Client: My target is the small ribosomal subunit protein uS8c: MVNDTIADMLTGIRNANLAKHKVARVKATKITRCLANVLKEEGLIQNFEEIENNLQNELLISLKYKGKKRQPIITALKRISKPGLRGYANHKELPRVLGGLGIAILSTSSGIMTDQTARHKGCGGEVLCYIW

The starting binder is a nanobody: EVKLVESGGGLVQPGGSLRLSCAASGGTLSNVQVGWYRQTPGKQRDLVADIMKDGGPNYGDSVKGRFTISRDNTKNTVYLQMNSLKPEDTAVYYCARASDGVMVVGEDGYDYWGQGTQVTVSS

Computed backbone of the complex, before any changes:
Amino acid sequence: MVNDTIADMLTGIRNANLAKHKVARVKATKITRCLANVLKEEGLIQNFEEIENNLQNELLISLKYKGKKRQPIITALKRISKPGLRGYANHKELPRVLGGLGIAILSTSSGIMTDQTARHKGCGGEVLCYIW
Amino acid sequence: EVKLVESGGGLVQPGGSLRLSCAASGGTLSNVQVGWYRQTPGKQRDLVADIMKDGGPNYGDSVKGRFTISRDNTKNTVYLQMNSLKPEDTAVYYCARASDGVMVVGEDGYDYWGQGTQVTVSS
């Protein structure tokens, strides 16, 4: 599997933040919509909206910056589970990214959620990425 | 432990050129994000350039077209070619390396930093 839609999304967000753009454009899929929603709920992005396209819909992700220097709110991203190398954690092994200042996003039987939510619900799953 | 050593700094006249090197021991620079930052006294660090394994280089606005970042995997070294130097480029230049698999967006995302090399452009 040569395509990794999650990694592409993370790279798109990284590149847009470095260029200090207001918006990152990513491929709209079920998984990227769920990820964008988690990012919005966690305050790591301002908002997102889907744009219809004849071939492939896209998400427009409104990025957050802080201060007069417009430093990105997101400081780093890491793809954990990827094609050919999946990473799983039970709820007792869930990581605390930067001592709880960042998040891990998991795919669980109950849906896509943060490490905090997964810990509260007592479920584990595939660790998709770290964002901090 | 990954250690980064910057070299190649010094005194240069305006319009001149310098090439900075960032050499690593205890780890590779070939499959990770590496960046160059600079800092003048009393100011925050500014991104000068970075380079990723799978992405093109990114440059700060004030150095676009004048500076070039590159990577030599055989020497485990990342370079910053600085052309058309200006007095405003005077700063301590730092090399930074991400941990494996990390895509750094802000400077706080880098885990490894060198000690810095002074660049002085006198007018």

Where do they meet?

Consultant: At a target helix carrying Arg14, and the nearby loop and strand spanning Lys68 to Arg79. Numbering each chain sequentially, the binder's Gln33, Asp50 and Met52 gather around target Arg14, while its CDR3 loop makes backbone hydrogen bonds with target Thr75 and Leu77. Every structure and binding outcome here is computed, not measured.

Client: In CDR2, Met52 rests against target Arg14. Does Met52Phe weaken the interaction?

Consultant: No, the predicted interaction is essentially unaffected. The ring lies against the same arginine, so either hydrophobic side chain seems to serve. The parent sequence keeps methionine.

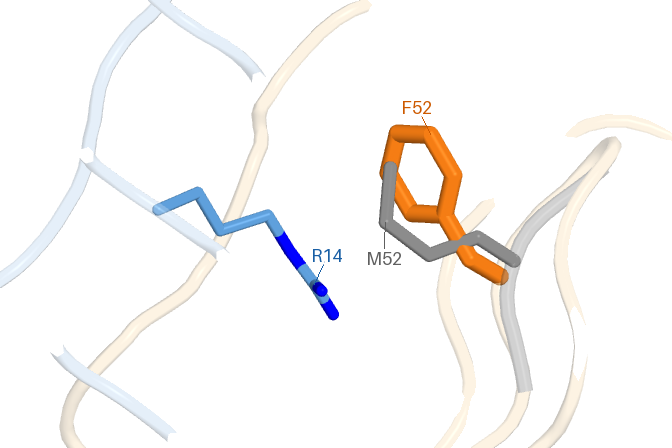
Met52Phe beside target Arg14, with the old side chain gray, the new one orange and target residues blue. These views use one predicted model apiece and draw its polar contacts as dashes; a bond that most other predictions lack is treated as absent in the text.

Client: In CDR3, Gly101 grazes target Leu77 to Arg79, and Val104's backbone hydrogen-bonds to target Arg14. Where does the Gly101Tyr, Val104Tyr variant land relative to the parent sequence?

Consultant: Far below it, with no reliable binding position predicted. Two large rings may crowd the loop, though neither can be blamed alone.

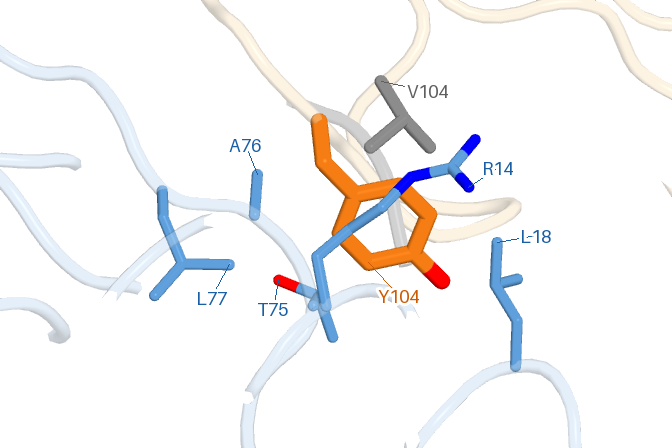
Val104Tyr overlaid on the parent pose, near target Arg14, Leu18 and Thr75 to Leu77.

Client: Binder Asp50 forms a salt bridge with target Arg14. Does Asp50Ser, with Gly101Lys beside the strand, gain or lose affinity?

Consultant: It loses predicted affinity, and its placement is uncertain. Removing an acid and adding a lysine probably suits this positively charged site poorly.

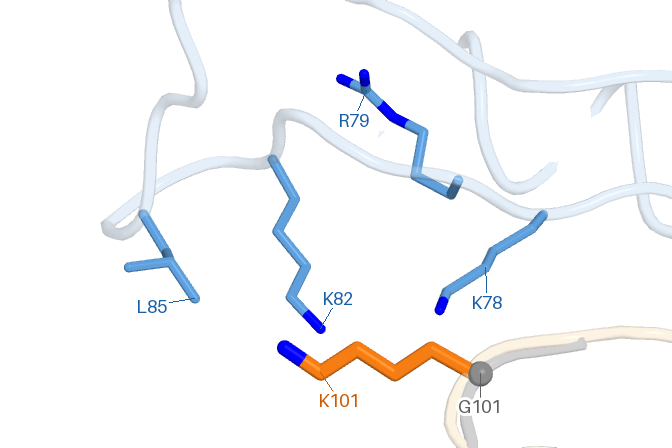
Gly101Lys overlaid on the parent pose, near target Lys78, Arg79 and Lys82.

Client: CDR3's Val105 touches target Arg14, Asn17, Pro72 and Thr75. Does Val105Phe do anything to binding at all?

Consultant: Yes, it greatly strengthens predicted binding and enters the parent sequence. Phe105 keeps the backbone bond to target Thr75 and reaches target Ile13, Ile74, Ala76 and Leu77, probably filling hydrophobic space between helix and strand. Elsewhere a few contacts drop away, while binder Leu47 meets target Leu18 and binder Glu107 hydrogen-bonds to target Gln71.

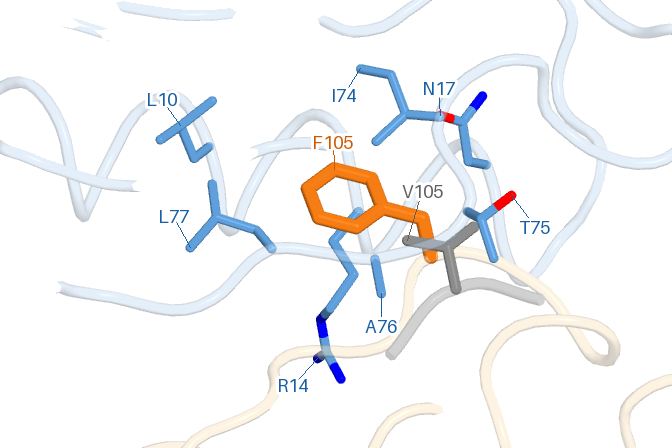
Val105Phe among target Arg14, Asn17 and Ile74 to Leu77.

Client: CDR1's Gln33 hydrogen-bonds to target Arg14, and CDR3's Met103 lies against target Arg14 and Leu77. Does Gln33Tyr with Met103Phe make a weaker binder?

Consultant: Yes, far weaker in the prediction, which settles on no dependable arrangement. Two rigid rings may be too much around that arginine.

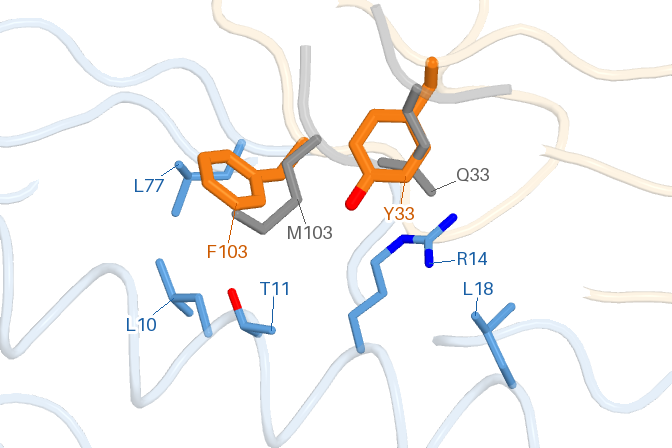
Met103Phe and Gln33Tyr near target Leu10, Arg14, Leu18 and Leu77.

Client: Binder Phe105 sits between helix and strand, while Asp108 skims target Gln71 and Thr75. Could you assess whether Phe105Tyr with Asp108Tyr makes a better or worse binder?

Consultant: A much worse one is expected, with no clear docking. Burying a hydroxyl at position 105 could be costly, but so could losing the acid at 108.

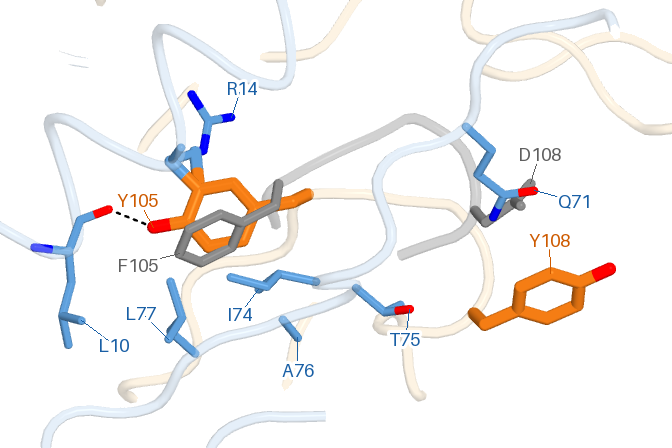
Phe105Tyr and Asp108Tyr near target Arg14, Gln71 and Ile74 to Leu77.

Client: Binder Met52 leans on target Arg14, and neighbouring Lys53 has no lasting contact. Does Met52Tyr with Lys53Asp weaken the interaction?

Consultant: No, the modelled interaction tightens, and both substitutions carry forward. Tyr52 only brushes the arginine, but binder Gln33, Leu47 and Asp50 gain packing against target Arg14, Ala19 and Leu18, respectively. The charge reversal may suit this basic surface, although its share cannot be separated from the tyrosine's.

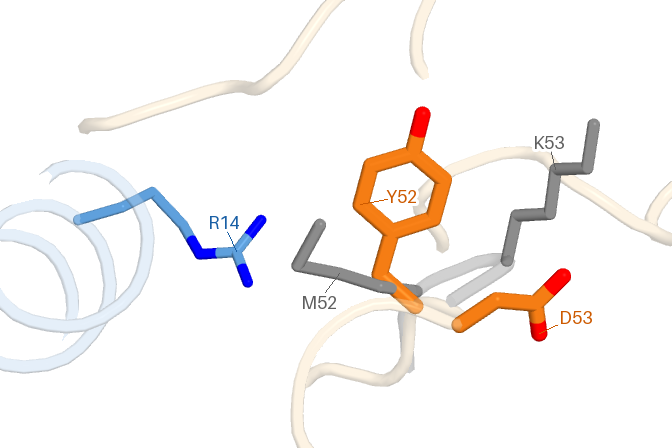
Met52Tyr and Lys53Asp with target Arg14.

Client: Binder Asp54 hydrogen-bonds to target Thr11 and forms a salt bridge with Arg14. Binder Glu107 does likewise with target Gln71 and Lys69. Where does the Asp54Asn, Glu107Gly variant land?

Consultant: Far below the parent sequence in predicted binding. Asn54 hardly reaches target Arg14, and Gly107 hardly reaches target Gln71. Losing both salt bridges is the likely cost.

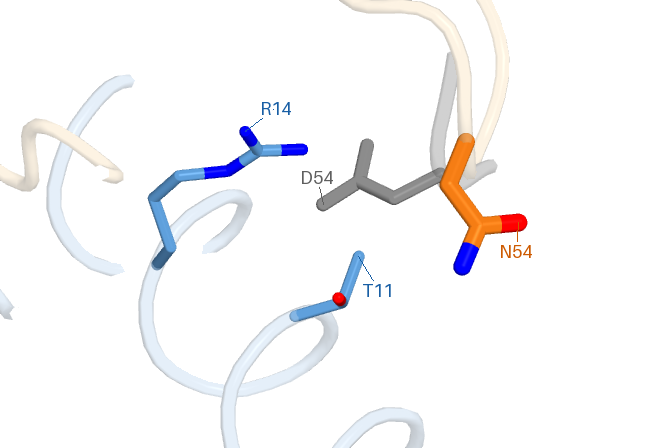
Asp54Asn beside target Thr11 and Arg14.

Client: CDR3's Val102 sits against target Trp132. Does Val102Pro gain or lose affinity?

Consultant: It loses a great deal of predicted affinity, leaving no trustworthy pose. Proline restricts the backbone and may distort the loop just where it pairs with the target strand.

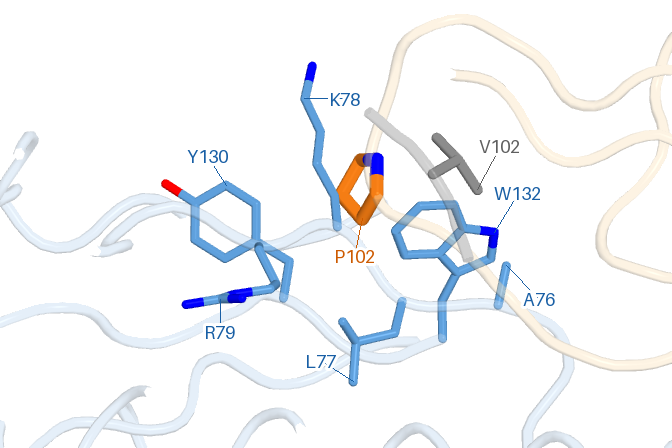
Val102Pro overlaid on the parent pose, near target Ala76 to Arg79 and Trp132.

Client: Binder Asp54 holds target Thr11 and Arg14, while binder Gly55 has no regular partner. Does Asp54Gln with Gly55Thr affect binding at all?

Consultant: Yes, it weakens computed binding. Gln54 loses those contacts, and Thr55 merely grazes target Thr11. This again suggests that the short acid matters, though replacing glycine could also strain the loop.

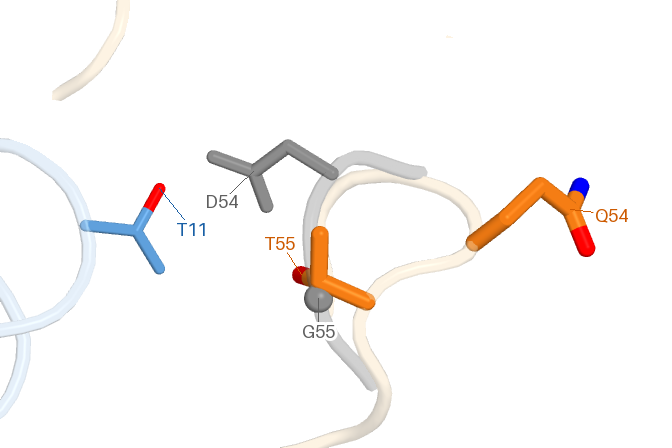
Asp54Gln and Gly55Thr near target Thr11, with the parent overlaid on the variant's pose.

Client: Binder Asp50 now rests against target Leu18. Does Asp50Arg make this a weaker binder?

Consultant: Yes, it is predicted to be much weaker, and cannot be placed with confidence. A long, positive side chain probably crowds the helix or repels target Arg14.

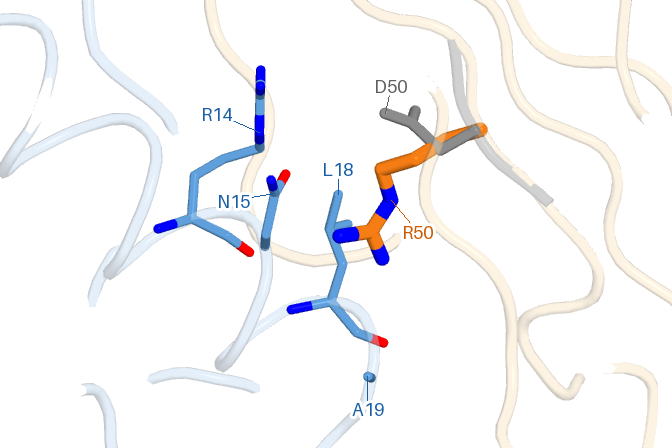
Asp50Arg overlaid on the parent pose, near target Arg14, Asn15, Leu18 and Ala19.

Client: Binder Gly101 skims the strand, and Gly106 lightly touches target Leu18, Pro72, Ile74 and Thr75. Is the binder better or worse with Gly101Tyr and Gly106Val?

Consultant: Far worse, by prediction. Tyr101 makes a backbone bond with target Arg79, and Val106 makes one with target Thr75 while contacting Pro72. However, binder Gln33, Leu47 and Asp50 lose packing against the helix, so the local gains may come at the expense of overall fit.

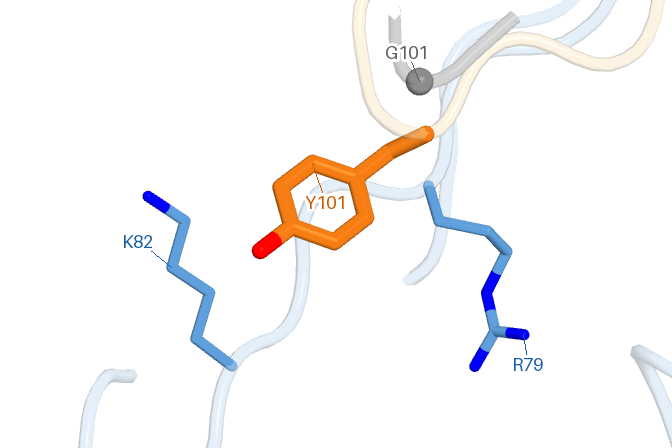
Gly101Tyr beside target Arg79 and Lys82.

Client: Binder Asp54 still grips target Thr11 and Arg14, while Val104 just brushes target Arg14, Leu18, Thr75 and Ala76. Does Asp54Ser with Val104Tyr weaken the interaction?

Consultant: Yes, the predicted interaction weakens sharply, and no convincing complex emerges. The lost salt bridge, the added bulk or both could be responsible.

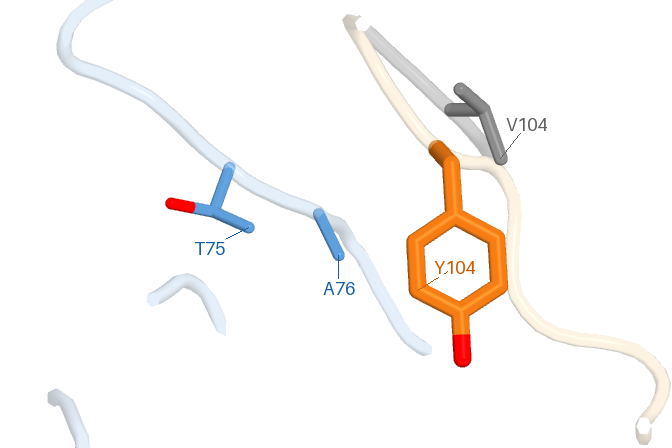
Val104Tyr beside target Thr75 and Ala76.

Client: CDR2's Asn58 hydrogen-bonds to the backbone of target Asn15, and Met103 contacts target Leu10, Arg14 and Leu77. Where does the Asn58Val, Met103Gln variant land against the parent sequence?

Consultant: Above it in predicted binding, so both substitutions are kept. Val58 nestles against target Asn15 and Leu18. Gln103 retains the backbone bond with target Leu77 and hydrogen-bonds to target Arg14, which binder Gln33 releases. Either the hydrophobic contact or the new polar partner could account for the gain.

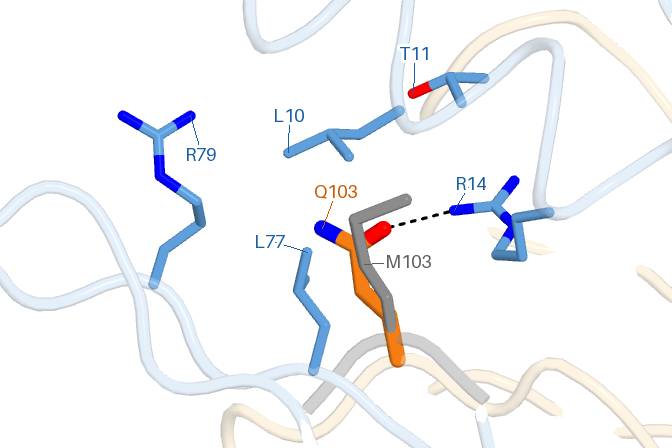
Met103Gln among target Leu10, Thr11, Arg14 and Leu77.

Client: Binder Phe105 is wedged among target residues including Ile13, Ile74 and Leu77, and Asp108 now touches target Gln71. Does Phe105Arg with Asp108Glu gain or lose affinity?

Consultant: It loses predicted affinity heavily, and the binding geometry is unresolved. Asp108Glu preserves charge, so putting arginine in a hydrophobic space is the likelier cause, though it is not isolated.

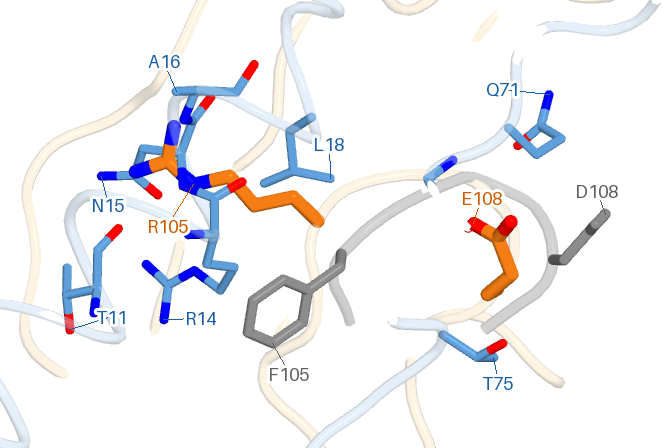
Phe105Arg and Asp108Glu overlaid on the parent pose, near target Arg14, Leu18, Gln71 and Thr75.

Client: Binder Gly106 grazes target Leu18, Gln71, Pro72 and Thr75. Does Gly106Lys do anything to binding?

Consultant: Not really, it is predicted to be neutral, and glycine stays. Lys106 lies along target Pro72 and Thr75 and hydrogen-bonds to the proline's backbone. Repulsion from target Lys66 and a few contacts lost elsewhere may cancel that benefit. Still, the position appears to have room for a side chain.

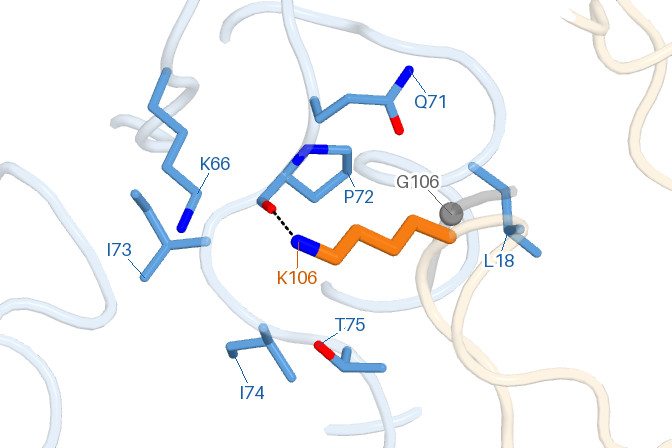
Gly106Lys near target Lys66, Pro72 and Thr75.

Client: Which variant is best overall?

Consultant: The one carrying Met52Tyr, Lys53Asp, Asn58Val, Met103Gln and Val105Phe, predicted to bind far better than the start: EVKLVESGGGLVQPGGSLRLSCAASGGTLSNVQVGWYRQTPGKQRDLVADIYDDGGPVYGDSVKGRFTISRDNTKNTVYLQMNSLKPEDTAVYYCARASDGVQVFGEDGYDYWGQGTQVTVSS

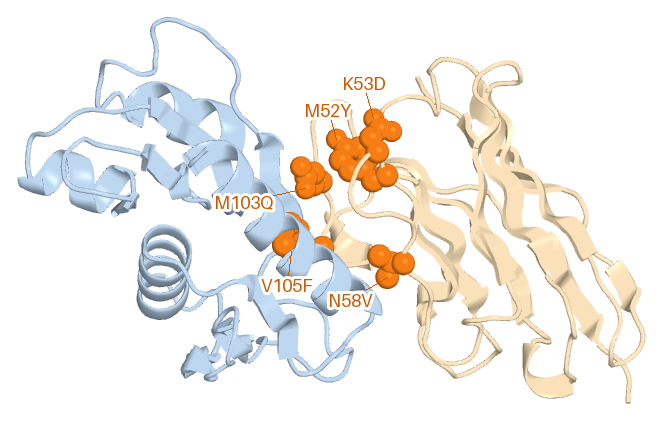
The final complex, with the target pale blue, the binder pale orange and side chains that differ from the start as orange spheres.

Client: What does this target want from a binder?

Consultant: The predictions favor phenylalanine at binder position 105, between helix and strand, with CDR3 backbone bonds to target Thr75 and Leu77. They favor acids at binder positions 50, 54 and 107, with Asp54 engaging target Arg14, and Val102 against target Trp132. Binder Tyr52 with Asp53 is favored as a pair, as is hydrophobic Val58 with polar Gln103.

They argue against arginine at binder position 50 and proline at 102. On evidence from paired substitutions only, they also discourage removing those acids, putting polar or charged groups at 105, and adding aromatic bulk at 33, 101, 103 or 104.